# Side-chain swaps in a minibinder against an archaeal nuclease domain

The target comes from a Euryarchaeota protein containing a Phage-Barnase-EndoU-ColicinE5/D-RelE like nuclease 3 domain.

Target sequence: MAGYYSEVLETLEDPDAIYEGGSGELLAAKEIQTDKYIVVVYKEISEKDGFVITAFLSSRRKQLERRRMVWPQQK

Starting minibinder, 92 residues: SMSIKERIKEIAEESIKVLKEILKEIEIDELILTYLVWAGGKETYVEFELDKKANLLNERKEISDEKLKEEIIKLIEKLLKENIKIIKKLIN

Here is the predicted structure of the unmutated complex.
């Protein structure tokens, strides 16, 4: 099964939320189907440079939400 | 600046580390092994399909971290050879 290219890009460009990782990485999350979330884990090296570390699908939104949300800001 | 080979190794090592941390806290349904690098406002996207999806992670927790790292590095190197011009252009 191939082809999450557009979903990865859409998640990086228009996430539902971004969470803090444990080692300075960021987790951009987006609901792509009912109760199905794509999570793209990435690092920013500079204003213009970065890379994706990994990505995965999960139906466990509450486990993801245990992490601190860094975007959108609360309030 | 870092060579392409060193960047691939760095990405693979970081991916393994982060994946292990995530698996301690989050159950995943499917792993998407993908690499997207952007440099100087340009990006290269490479998606790898790994035969060892969530089924392997759920059913066979006996795979050592070293073996998993070796398989990811091999897959990245194999697929990088197929896309090396694009990655070289955007990383360097």

The site centres on the target strand from Gly50 to Ser58, which pairs with the binder's first strand through backbone hydrogen bonds. The binder's first helix lies over target Phe51, Ile53 and Phe56, and its far end and the following loop approach target Arg60, Gln63 and Arg67. The binder's second strand faces the target's N-terminal segment. All structures and binding effects here come from prediction, so they are plausible estimates and not measurements.

## Arg7Gly/Ala39Gln

With Arg7Gly/Ala39Gln, the binder likely ranks far above the starting design. Binder position 7, in the first helix, has no lasting target contact before or after. Binder Ala39, in the first strand, grazes target Lys48 and Asp49, while the glutamine finds no stable partner in this model.

Elsewhere, binder Thr34, Glu43 and Glu49 pick up target Thr54, Tyr5 and Tyr4 respectively, and binder Leu36 leaves target Leu9. The benefit may be indirect, and neither swap can be credited alone. This mutant becomes the current lead.

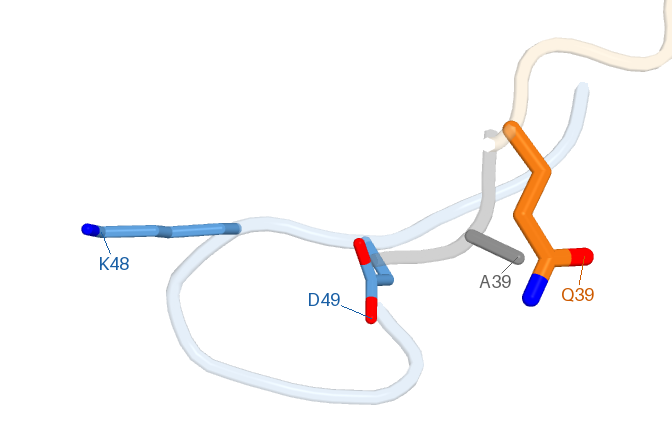
Ala39Gln beside target Lys48 and Asp49, with the old side chain gray, the new one orange and target residues blue. Throughout, dashed lines are the polar contacts of just the one model drawn; the text goes by what most predictions agree on, which may be fewer bonds.

## Glu14Leu

Predicted engagement of the target intensifies with Glu14Leu. The glutamate, in the first helix, forms a salt bridge with target Lys43 and rests against Ile53. Leucine gives up the charge pair but covers target Phe51 as well as Ile53, suggesting that this nonpolar patch is worth more than the salt bridge. The swap is carried forward.

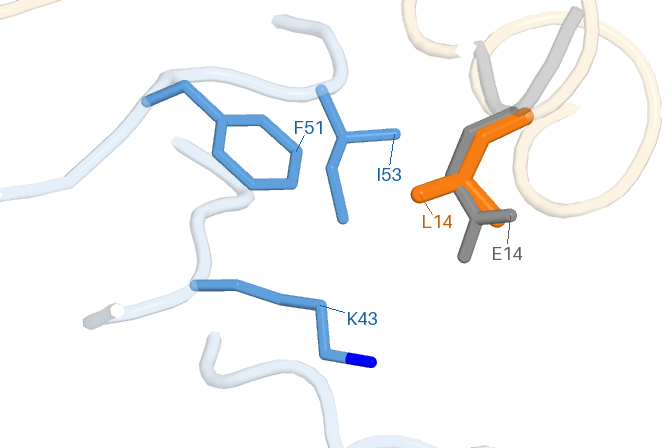
Glu14Leu with target Lys43, Phe51 and Ile53.

## Ile11Val

For Ile11Val, the computed consequence for complex formation is a loss against the current lead. Either side chain reaches target Phe51 from the first helix, but farther along, binder Ile22 loses target Val41. Valine is a carbon smaller and less suited to helices, so it may seat this helix less snugly. Ile11 stays.

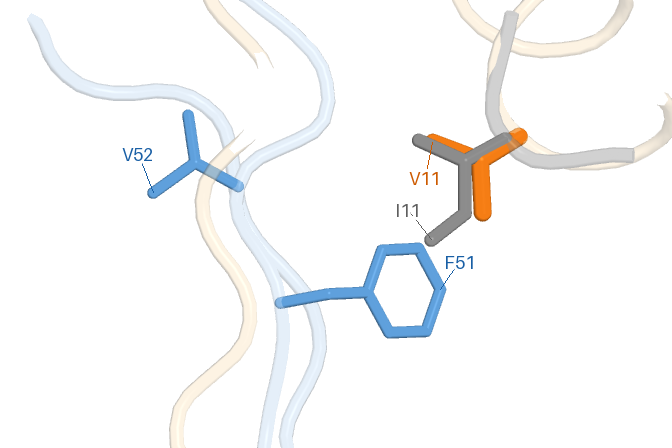
Ile11Val near target Phe51 and Val52.

## Glu25His

With Glu25His, the binder likely falls far below the current lead. Binder Glu25 ends the first helix with a salt bridge to target Arg67, whereas histidine only brushes that arginine and target Gln63. A mostly neutral ring is presumably a poor substitute for the carboxylate. Binder Glu21 takes up a bridge to target Arg67, but this does not rescue the mutant.

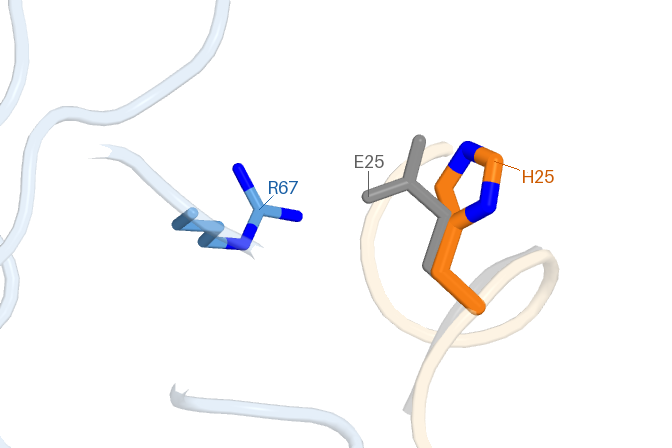
Glu25His opposite target Arg67.

## Glu30Met

Modelled engagement wanes in the Glu30Met mutant. This first-strand position keeps its backbone pairing and packing with target Leu57, and methionine also reaches target Tyr4. Next door, however, binder Asp29 loses a hydrogen bond to target Ser59, which may outweigh the added nonpolar contact. The current lead keeps Glu30.

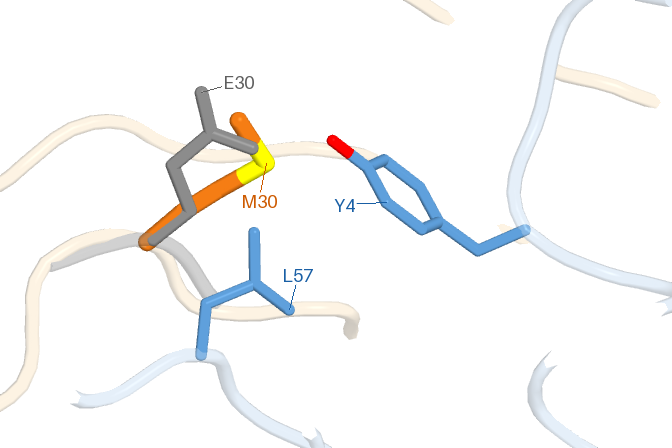
Glu30Met with target Tyr4 and Leu57.

## Glu27Asp

The expected consequence of Glu27Asp is a large loss in complex formation. In the binder loop, aspartate preserves the salt bridge to target Arg60 and the backbone hydrogen bonds to target Ser58 and Gln63, but no longer lies against Gln63. Binder Ser15, Ile22 and Thr34 also shed packing contacts. Holding the same partners with a shorter side chain may pull the binder out of position, and the swap is dropped.

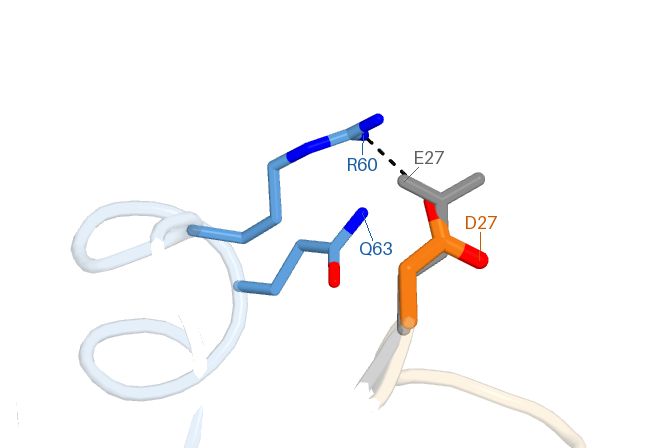
Glu27Asp beside target Arg60 and Gln63.

## Ile32Met

With Ile32Met, the binder likely ranks far below the current lead. Binder Ile32, in the first strand, nestles among target Tyr4, Ile38, Ala55 and Leu57 and pairs with the Ala55 backbone. Methionine keeps these partners and adds target Phe56 and Thr54, yet binder Leu14 and Ser15 lose interactions with target Ile53. The longer, more flexible chain plausibly fits less well than a branched one that favors strands. Ile32 is retained.

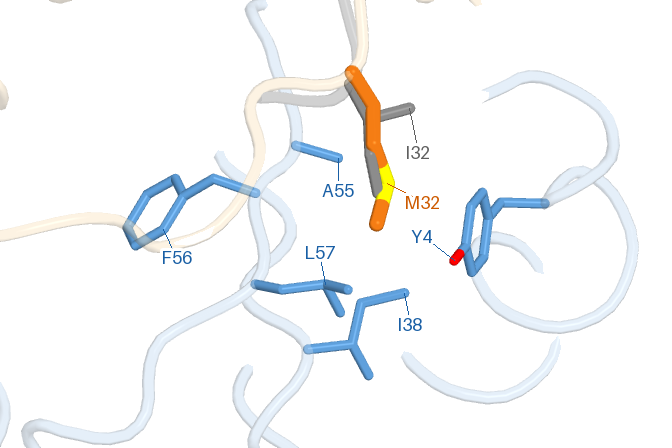
Ile32Met among target Tyr4, Ile38, Ala55, Phe56 and Leu57.

## Ile32Asp

Predicted engagement drops sharply with Ile32Asp. The backbone pairing with target Ala55 survives, and aspartate touches target Tyr4 and hydrogen bonds to its backbone. Packing against target Ile38, Ala55 and Leu57 disappears, and binder Leu14 slips off target Phe51 and Ile53. A charge is probably costly in this greasy pocket, so the current lead stands.

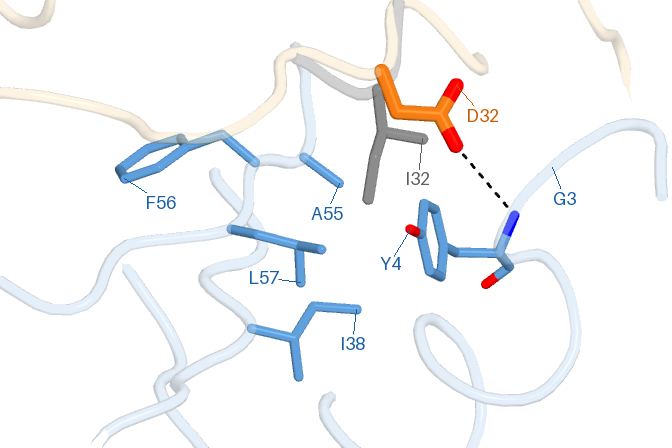
Ile32Asp with target Tyr4, Ile38, Ala55 and Leu57 among the residues drawn.

## Glu27His

For Glu27His, the modelled effect on complex formation is a large loss. The binder loop still hydrogen bonds through its backbone to target Ser58 and Gln63, and histidine leans on target Arg60, but the salt bridge and the packing against Gln63 are gone. Together with the aspartate mutant, this suggests that both charge and reach matter here. Glu27 stays.

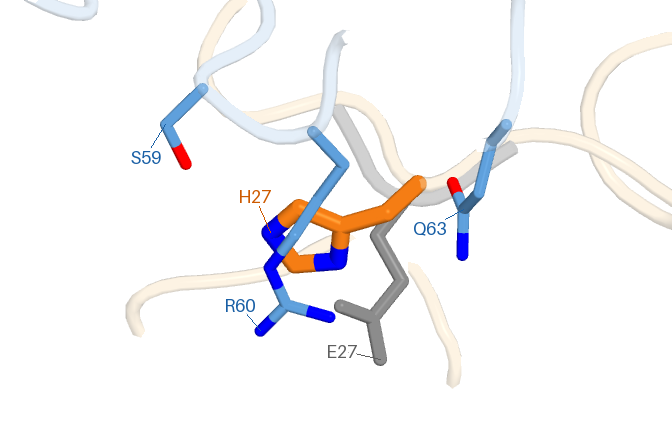
Glu27His near target Ser59, Arg60 and Gln63.

## Ile26Leu/Trp38Asn

With Ile26Leu/Trp38Asn, the binder likely places far below the current lead. In the loop, leucine keeps target Phe56 and Gln63 and adds Leu64. In the first strand, tryptophan spans target Leu12, Tyr42, Asp49, Gly50 and Phe51 and pairs with the Gly50 backbone, while asparagine holds none of them. Losing the broad aromatic ring is the more obvious suspect, though the swaps are not tested separately. Neither is kept.

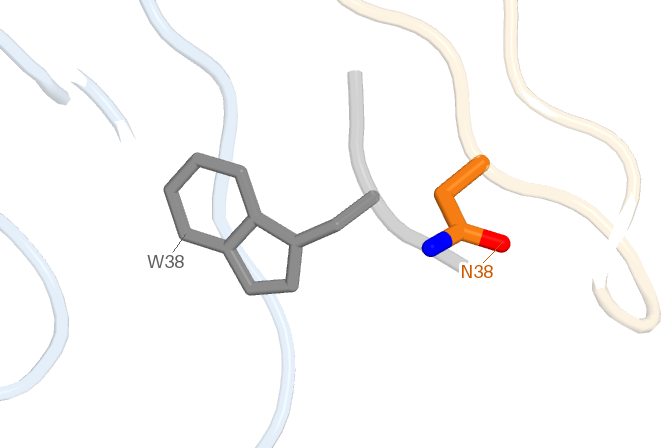
Trp38Asn, with the old binder overlaid on the new pose and no target residue near enough to draw.

## Leu36His

Computed engagement strengthens with Leu36His. Both residues sit against target Val52 and pair with its backbone, so the contacts at this first-strand position do not explain the gain. Binder Trp38 now also meets target Val52, and binder Glu43 settles against target Tyr5, which may reflect a better fit nearby. His36 joins the current lead.

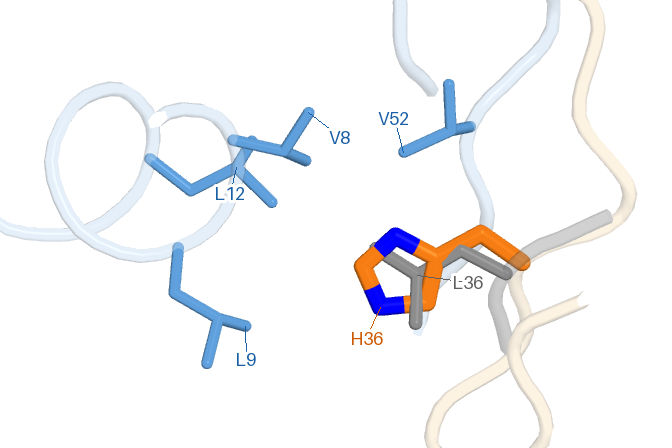
Leu36His with target Val8, Leu9, Leu12 and Val52.

## Ile26Asn

The predicted consequence of Ile26Asn is a large loss in complex formation. In the current lead, this loop isoleucine lies against target Phe56, Gln63 and Leu64, while asparagine retains only Phe56. A small polar side chain seems unable to fill the space between the target's strand and helix. The swap is set aside.

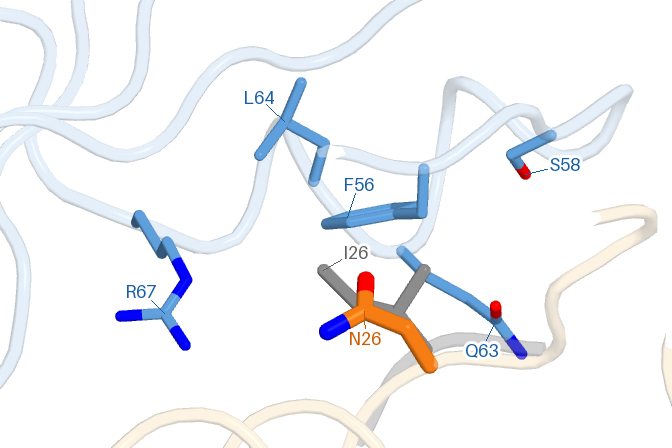
Ile26Asn among target Phe56, Ser58, Gln63, Leu64 and Arg67.

## Ser15Arg

With Ser15Arg, the binder likely ranks alongside the current lead. From the first helix, serine touches target Ile53 and hydrogen bonds to its backbone. Arginine does the same and extends to target Thr54. There appears to be room for a long hydrogen-bond donor, but the extra contact brings no clear advantage, and Ser15 stays.

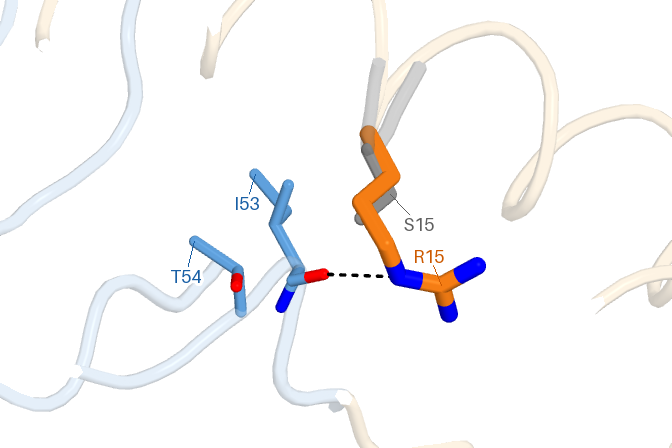
Ser15Arg beside target Ile53 and Thr54.

## Glu25Ile

Modelled engagement falls steeply with Glu25Ile. The salt bridge from the binder helix to target Arg67 gives way to glancing contact with target Gln63 and Arg67. New contacts from binder Glu30 and Glu47 to target Tyr4 do not make up the difference. As with histidine, the missing negative charge is the likeliest cause, and the glutamate is kept.

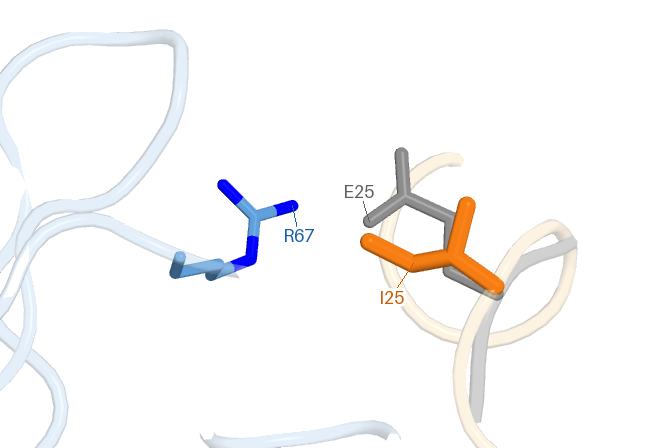
Glu25Ile opposite target Arg67.

## Thr34Gly

For Thr34Gly, the computed result is a large loss in complex formation. Threonine rests on target Val52 from the middle of the first strand, whereas glycine makes no lasting contact. Binder Trp38 also loses target Leu12 and Val52. Glycine probably both removes packing and loosens the strand that positions the tryptophan. Thr34 remains.

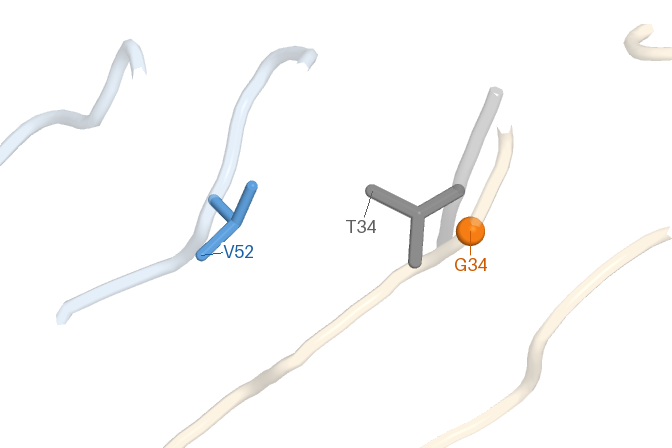
Thr34Gly next to target Val52.

## Tyr45Trp

With Tyr45Trp, the binder likely ranks below the current lead. Either ring meets target Tyr5 from the second strand, so the added bulk gains no new partner. Meanwhile, binder Trp38 parts from target Tyr42 and Val52, suggesting that the larger ring disturbs the neighbouring strand's fit. The swap is not kept.

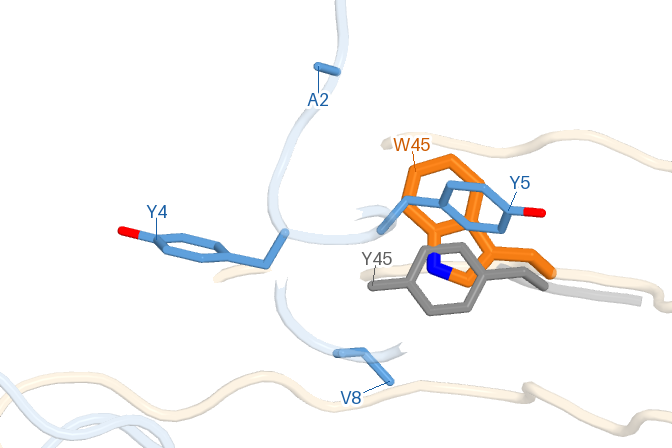
Tyr45Trp with target Ala2, Tyr4, Tyr5 and Val8.

## Ile26His

Engagement is predicted to weaken with Ile26His. Histidine keeps the loop's contacts with target Phe56, Gln63 and Leu64 and adds a hydrogen bond to target Arg67. However, binder Glu27 loses its backbone bond to target Ser58, and binder Ser15 leaves target Ile53. The ring may fill this space better than asparagine does while still displacing its surroundings. Ile26 stays.

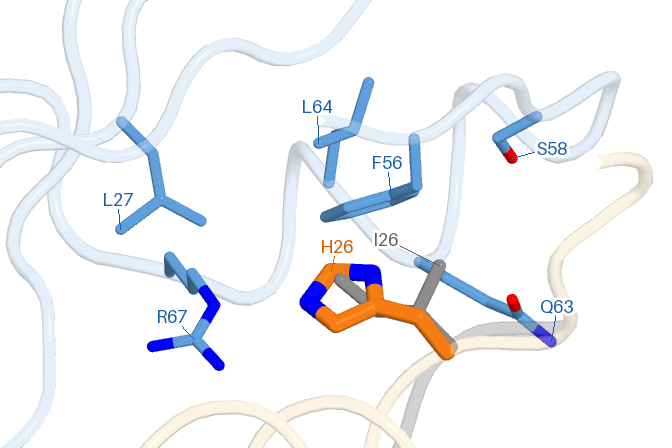
Ile26His with target Phe56, Gln63, Leu64 and Arg67 among the residues drawn.

## Ser15Pro

The expected consequence of Ser15Pro for complex formation is a loss. Proline still touches target Ile53 but cannot donate the hydrogen bond to its backbone that serine and arginine both supply. It may also strain the first helix. The current lead is unchanged.

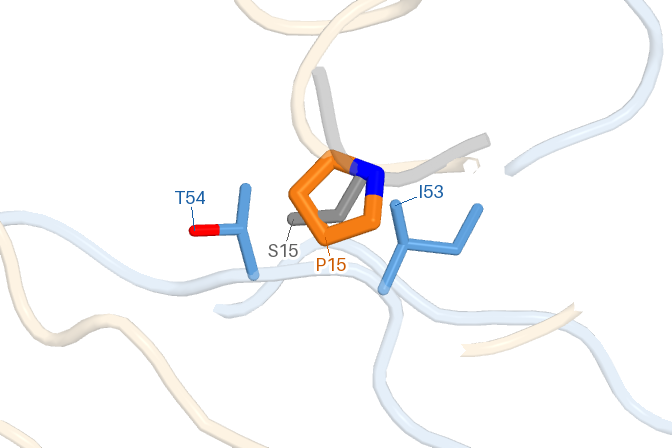
Ser15Pro beside target Ile53 and Thr54.

## Arg7Gly/Glu14Leu/Leu36His/Ala39Gln

The best design of the series carries these four swaps. It is predicted to bind far better than the starting design, and its interface is modelled with confidence.

Final sequence: SMSIKEGIKEIAELSIKVLKEILKEIEIDELILTYHVWQGGKETYVEFELDKKANLLNERKEISDEKLKEEIIKLIEKLLKENIKIIKKLIN

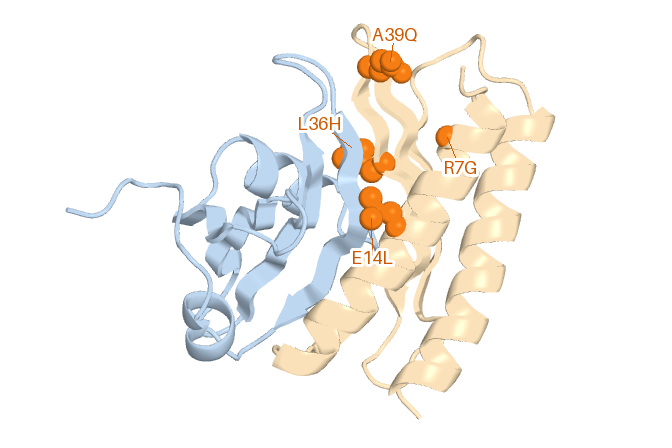
The whole final complex, with the target pale blue, the binder pale orange and side chains that differ from the start as orange spheres.

## What this target wants from a binder

The predictions favor a binder strand that pairs with target Gly50, Val52, Ala55 and Leu57 and carries branched side chains at binder Ile32 and Thr34. On that strand, histidine is preferred to leucine at 36, for unclear reasons. Binder Trp38 looks like an aromatic anchor, although it is only replaced alongside another swap. Likewise, binder Gly7 and Gln39 are supported only as a pair.

On the binder helix, the predictions favor nonpolar Ile11 and Leu14 over the patch formed by target Phe51 and Ile53, with a hydrogen-bond donor at binder position 15. Binder Glu25 and Glu27 supply long acidic side chains for target Arg67 and Arg60 respectively, and between them binder Ile26 provides nonpolar bulk against target Phe56 and Leu64.

The binder changes they disfavor are removing either of those charges, shortening the side chain at 11 or 27, placing polar residues at 26 or a charge at 32, and introducing proline at 15 or glycine at 34. Methionine at 30 or 32 and tryptophan at 45 also fare worse, so extra contact or bulk appears to be a poor trade when the rest of the interface shifts to accommodate it.